# Mutating a minibinder against a transcription elongation factor

The target is a transcription elongation factor from the TACK group, or possibly one domain of it: MGGRRRRRKVVKRVVRRTPKVFKCPRCDNISVTVIEDEENPEQVVVLCSVCGLKAKFNKVKKYENVHYYNKFVDCYYMGEVSEAGEASEGGEVPE

The starting design is an 86-residue minibinder: SLAAEKARLIRESERLLRRVERKARIVGDEEVNLYVRGFRKMIEGSKRFVDKLSVRLLKIILENIEIVEEMANVKLAEIAAHHHHG

Computed backbone of the complex, before any changes:
């Protein structure tokens, strides 16, 4: 019969935190992080710590890490990324 | 020293990741396994190229391994509850 409230409570099973690490569009490892640039505090660095793929973006006050990650992926497909100070030494593939 | 702090963070991350890897084998969850594999690669890279990594990045890695352990613990509890009930 109607009028009954559902009492489904799964409070103890809610994961409150999720890792802030993203999938790299080049190497497919979950290894991309967003870090404030120490040399230019108005910028962030998006970096894959496995393959070295890197990009920098200006900070936007309302942006979260996922917004910078999305820009990073877009830049990858447009060929606008760089290497984290260690060029691809294992190959001759341009970046 | 900075080098000593980096080495400590890598050692702590390695110890924690080994614990999480054991839990991941029991859980068998694809999402947990993807994170664990990613962190394993990051830690192996960190041991090889410690001088190129910042303390801030190493702290972020350690913190996120802790988060993955939380995910694994929740799923372990769910599996135990389902197997016990039926």
């Amino acid at each position: 019969m109607g009028g009954r409230r559902r009492r489904r409570k799964v409070v103890k099973r809610v994961v409150r935190r999720t890792p802030k690490v993203f999938k790299c569009p080049r190497c497919d490892n979950i290894s991309v992080t967003v870090i404030e640039d120490e040399e230019n505090p108005e910028q962030v660095v998006v970096l894959c710590s496995v393959c070295g793929l890197k990009a920098k973006f200006n900070k936007v006050k309302k942006y979260e890490n996922v917004h910078y990650y999305n820009k990073f992926v877009d830049c990858y497909y447009m060929g606008e990324v760089s290497e984290a100070g260690e060029a691809s030494e294992g190959g001759e593939v341009p970046e | 020293s900075l080098a000593a702090e980096k080495a400590r963070l890598i050692r702590e991350s390695e110890r924690l990741l080994r614990r999480v890897e054991r839990k991941a084998r029991i859980v068998g969850d694809e999402e947990v396994n993807l994170y664990v594999r990613g962190f394993r690669k990051m830690i192996e890279g960190s041991k090889r190229f410690v001088d190129k990594l910042s303390v801030r990045l190493l702290k972020i890695i350690l913190e996120n391994i802790e988060i993955v352990e939380e995910m694994a613990n929740v799923k372990l509890a769910e599996i135990a509850a389902h197997h016990h009930h039926g």

The binder's second and third helices lie against a target loop running from Arg16 to Val21 and a stretch of loop and strand from Asn29 to Glu38. The site mixes nonpolar side chains with charged ones. All structures and binding effects described here are computed predictions, not experimental results.

## Phe49Met

Q: How does methionine compare with phenylalanine at position 49 of helix 2?

A: It ranks far better and enters the working design. Phe49 makes no lasting target contact, whereas Met49 rests on target Ser49, Val50, Cys51 and Gly52. Binder Arg48 also gains a hydrogen bond to the Val50 backbone. A flexible chain probably fits this loop better than a rigid ring.

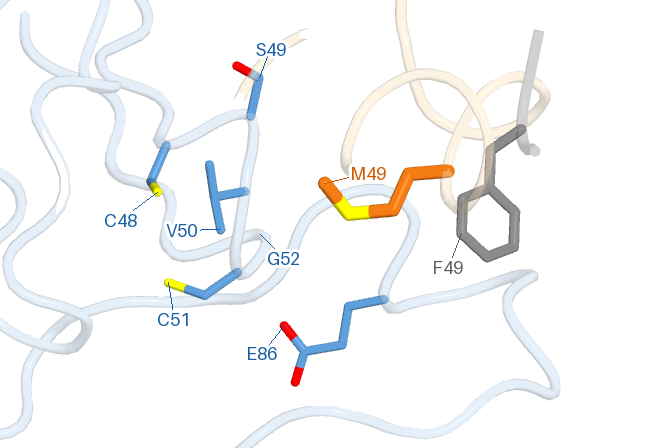
Phe49Met beside target Cys48 to Gly52, with the old side chain gray, the new one orange and target residues blue. Dashes in these pictures mark polar contacts in a single prediction; the text goes by what most predictions agree on, which may be fewer bonds.

## Arg56Gln

Q: What happens when Arg56, in helix 3, becomes glutamine?

A: The mutant ranks far lower. Gln56 keeps a hydrogen bond to the target Glu36 backbone, but loses arginine's salt bridge to that residue and every contact with target Glu38. Lost charge, lost packing or both could be responsible.

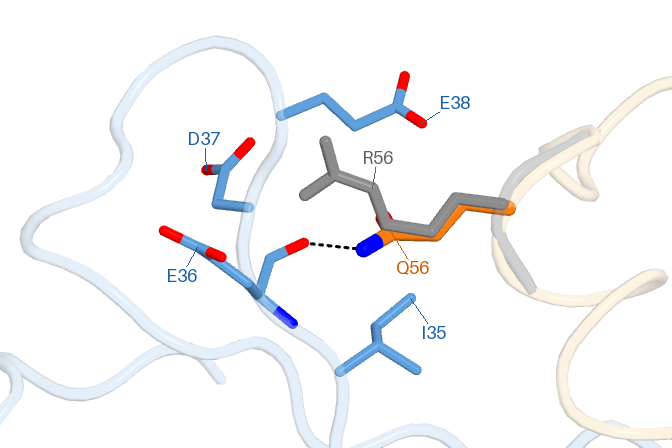
Arg56Gln with target Ile35 to Glu38.

## Met71Leu

Q: How does leucine fare in place of Met71 in helix 3?

A: It ranks worse, so methionine stays. Met71 lies against target Pro19, while Leu71 finds no stable partner. The shorter, branched chain probably cannot reach the ring.

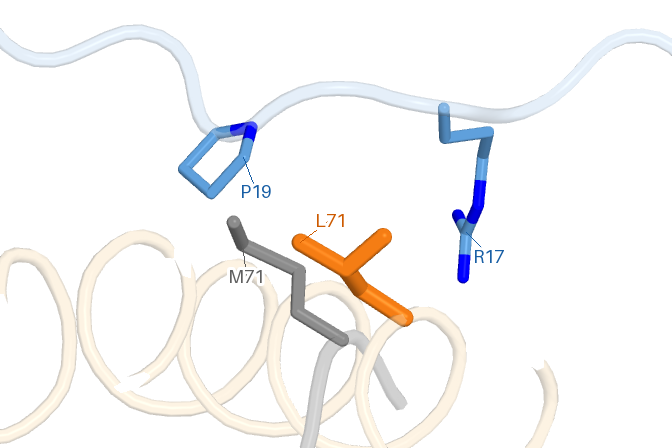
Met71Leu with target Arg17 and Pro19.

## Ile67Val

Q: What follows from trimming Ile67, in helix 3, to valine?

A: The calculation favors the mutation, and it is carried forward. Both side chains sit against target Arg17, Thr18 and Pro19, so the contacts alone do not explain the gain.

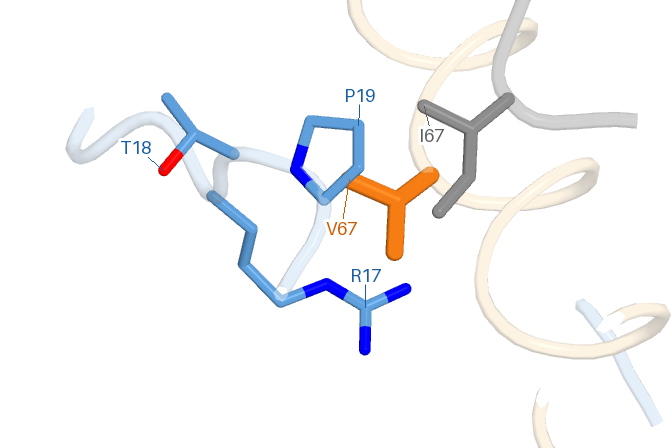
Ile67Val with target Arg17, Thr18 and Pro19.

## Ser46Asn

Q: Where does the design rank with asparagine replacing Ser46 in helix 2?

A: Far lower. Ser46 only grazes target Ser49, and Asn46 holds no steady contact. Nearby, binder Arg48 loses its hydrogen bond to target Val50, and binder Met49 parts from target Ser49. The larger residue may unsettle the fit against this loop.

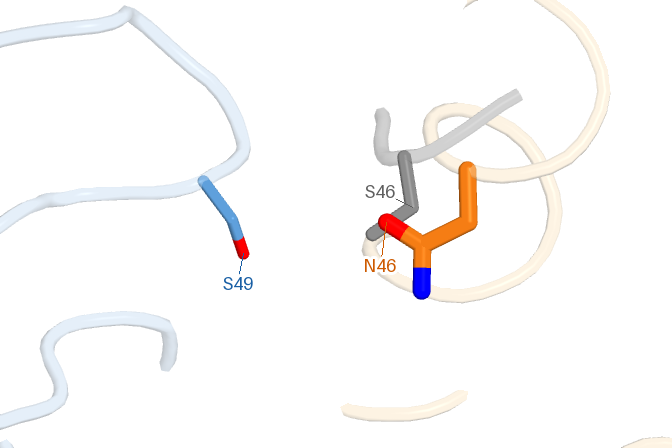
Ser46Asn with target Ser49.

## Leu34Trp

Q: What is the effect of tryptophan in place of Leu34 in helix 2?

A: The mutant is expected to be a much weaker binder. Either residue meets target Ile30, but binder Tyr35 loses contact with target Val21, and binder Arg56 loses its backbone hydrogen bond to target Glu38. The bulky ring perhaps disturbs how the helices sit.

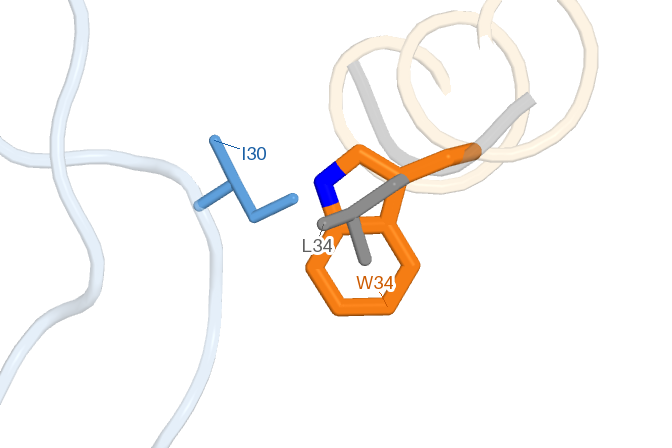
Leu34Trp with target Ile30.

## Arg56Tyr

Q: How does tyrosine compare with Arg56?

A: It ranks about the same, and arginine is retained. Tyr56 gives up the bonds to target Glu36, but keeps the packing and backbone hydrogen bond with target Glu38 and also leans on target Ile35. Set beside glutamine, this suggests that packing matters more here than charge.

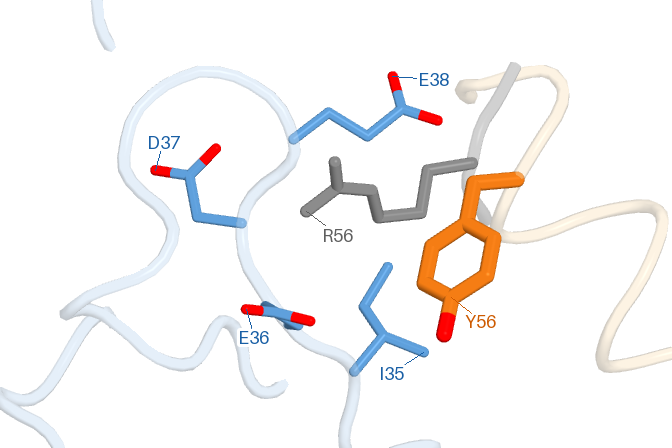
Arg56Tyr with target Ile35 to Glu38.

## Ser54Asn

Q: What happens when Ser54, in the loop between helices 2 and 3, becomes asparagine?

A: The calculation strongly disfavors it. Both residues touch target Glu38, but binder Arg56 loses its packing and backbone hydrogen bond there. Asparagine may crowd that arrangement.

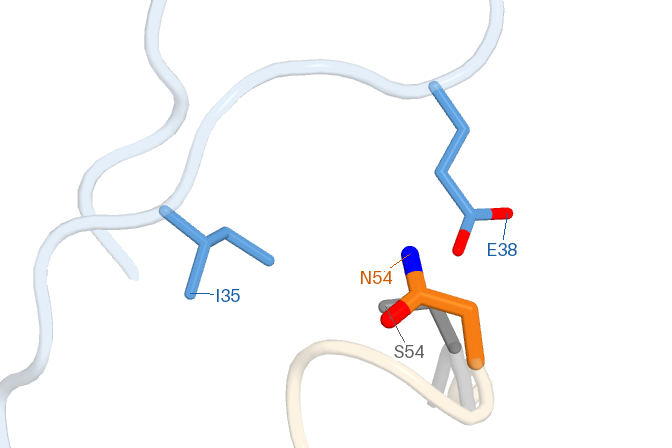
Ser54Asn with target Ile35 and Glu38.

## Lys75Tyr

Q: How does the design respond to tyrosine replacing Lys75 in helix 3?

A: The mutation is predicted to be neutral and is not kept. Lys75 sits near the like charge of target Arg16, whereas Tyr75 lies on target Val11 and Val15. These seemingly helpful changes bring no clear advantage, and the contacts do not show why.

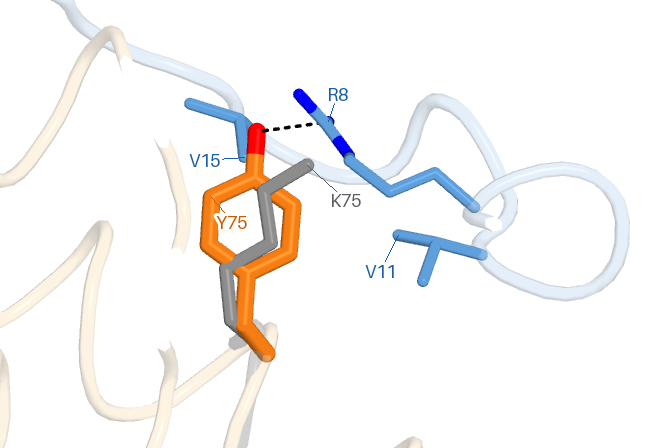
Lys75Tyr with target Arg8, Val11 and Val15, the old binder overlaid on the new pose.

## Lys41Leu

Q: What does exchanging Lys41 for leucine in helix 2 do?

A: It is predicted to be strongly deleterious. Lysine donates a hydrogen bond to target Asn29, while leucine merely brushes that residue and target Val50. The binder shifts, losing contacts with target Ile30 and Thr33 and a hydrogen bond to Val50. The long polar chain may help position helix 2.

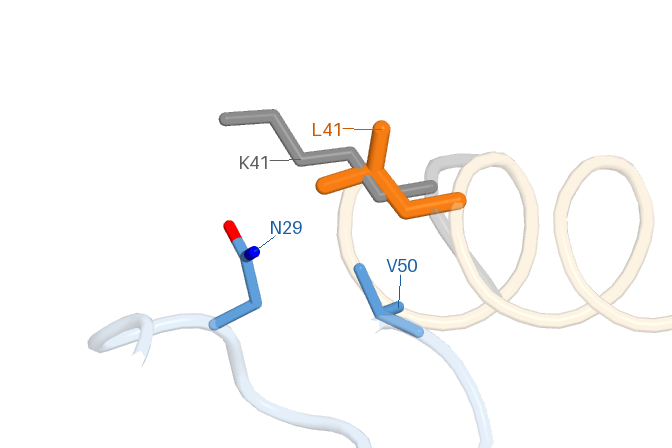
Lys41Leu with target Asn29 and Val50.

## Lys75Trp

Q: How does tryptophan fare in place of Lys75?

A: It ranks about level with the working design, so lysine stays. Trp75 skims target Arg16 without lysine's like charge, and binder Glu31 gains a salt bridge to that arginine. Together with tyrosine, this points to a tolerant position.

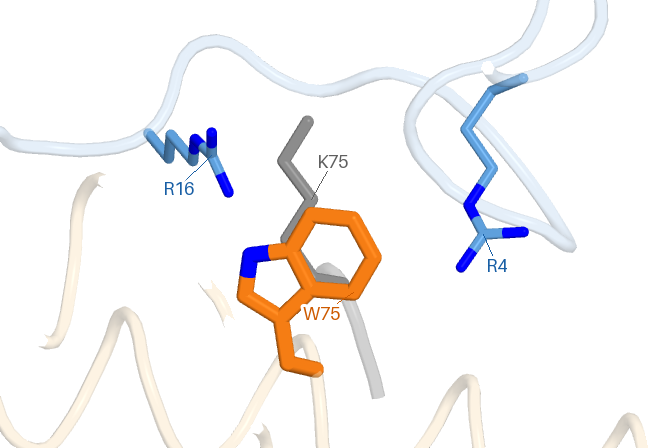
Lys75Trp with target Arg4 and Arg16.

## Val67Gln

Q: What follows when Val67 becomes glutamine?

A: The mutant ranks far worse. Valine covers target Arg17, Thr18 and Pro19, but glutamine keeps only Pro19, and binder Met42 comes away from target Val21. With valine also ahead of isoleucine, this spot appears to suit a compact nonpolar group.

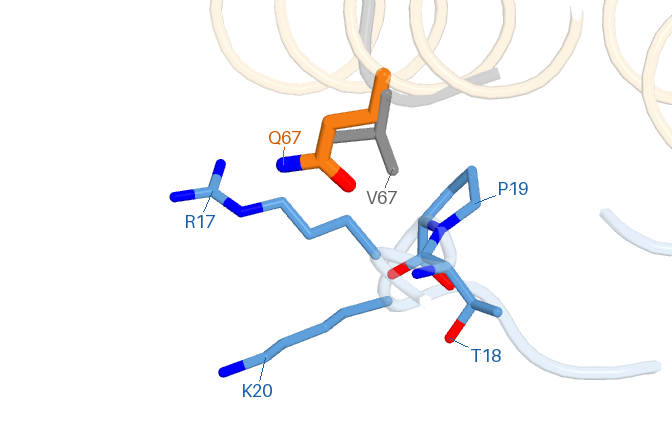
Val67Gln with target Arg17 to Lys20.

## Met42Gln

Q: Where does glutamine rank against Met42 in helix 2?

A: About equal, and methionine remains. Met42 rests on target Val21 and Ser31. Gln42 keeps the Ser31 contact and hydrogen bonds to target Ser49 and the Ile30 backbone. These bonds may offset the reduced packing on Val21 and the loss of binder Lys41's bond to target Asn29.

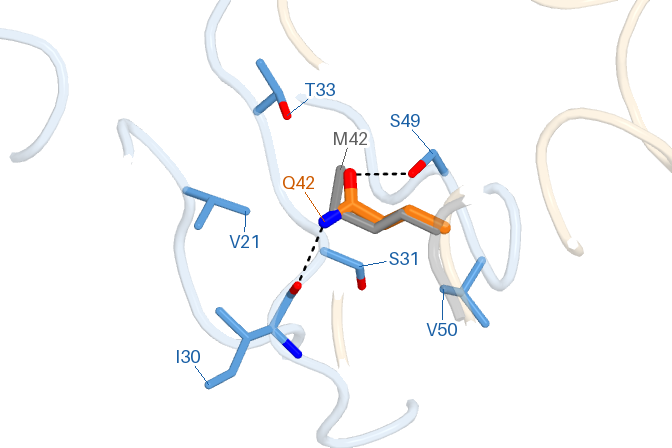
Met42Gln with target Val21, Ile30, Ser31 and Ser49.

## Asn33Ser

Q: What is the effect of serine in place of Asn33 in helix 2?

A: The ranking is essentially unchanged, and the mutation is set aside. Neither residue engages the target steadily, which probably explains the indifference.

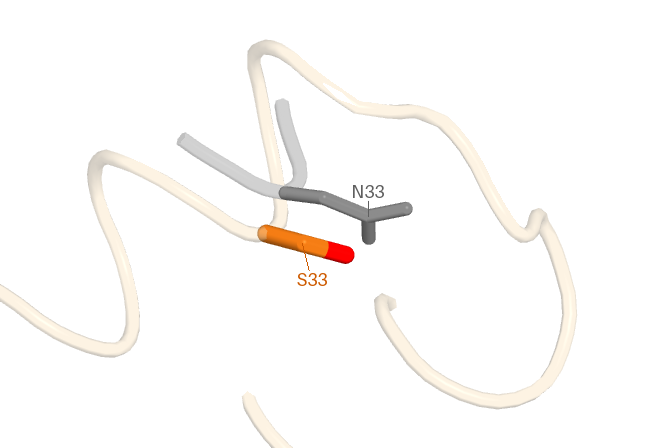
Asn33Ser, with no target residue near enough to draw.

## Leu57Glu

Q: How does glutamate compare with Leu57 in helix 3?

A: It ranks higher and joins the working design. Leucine touches target Thr33, Ile35 and Leu47. Glutamate keeps the latter two and adds a salt bridge to target Lys54. Binder Leu53 gains contact with Leu47, while binder Arg56 trades its bonds to target Glu36 and Glu38 for packing on Ile35. The new charge pair and packing plausibly outweigh those losses.

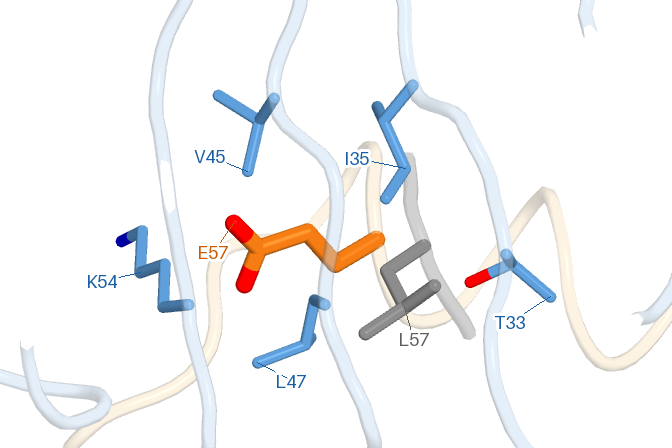
Leu57Glu with target Thr33, Ile35, Leu47 and Lys54.

## Leu34Lys

Q: What happens when Leu34 becomes lysine?

A: The change is predicted to be neutral, so leucine stays. Leu34 packs against target Ile30, which Lys34 hardly reaches. That contact seems dispensable, suggesting that tryptophan's penalty comes from its bulk.

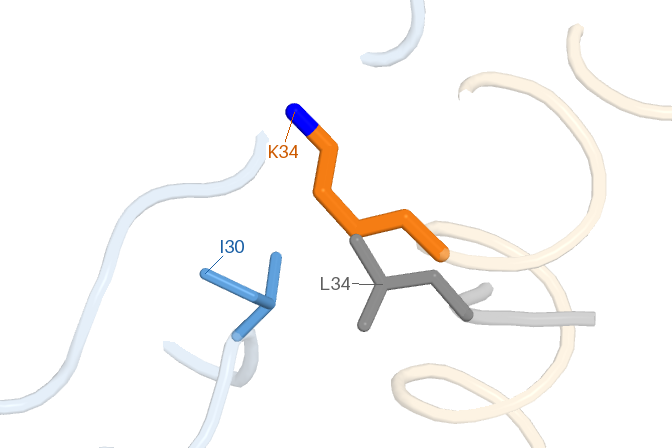
Leu34Lys with target Ile30.

## The final design

The best design carries Phe49Met, Ile67Val and Leu57Glu and ranks far above the start: SLAAEKARLIRESERLLRRVERKARIVGDEEVNLYVRGFRKMIEGSKRMVDKLSVRELKIILENIEVVEEMANVKLAEIAAHHHHG

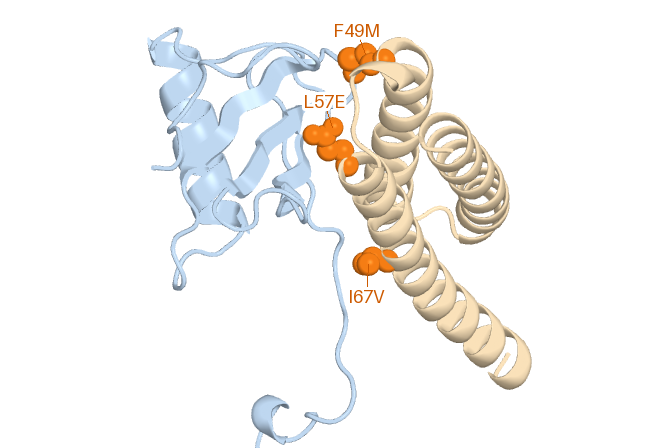
The final complex, with the target pale blue, the binder pale orange and the side chains changed by Phe49Met, Ile67Val and Leu57Glu as orange spheres.

## What this target wants

The predictions favor nonpolar cover over target Pro19 and Val21, supplied by binder Tyr35, Phe39, Met42, Val67, Val68 and Met71. Shape matters here, with compact valine preferred at 67 and long methionine at 71. They also favor flexible methionine at binder position 49 against the target's Ser49 to Gly52 loop, and glutamate at 57 facing target Lys54.

Elsewhere on the binder, the predictions favor a hydrogen-bonding lysine at 41 and a large side chain, arginine or tyrosine, at 56. Positions 33, 42 and 75 tolerate the mutations tried. The changes to avoid are enlarging Ser46 or Ser54 to asparagine, tryptophan at 34, glutamine at 56 or 67, and leucine at 41 or 71.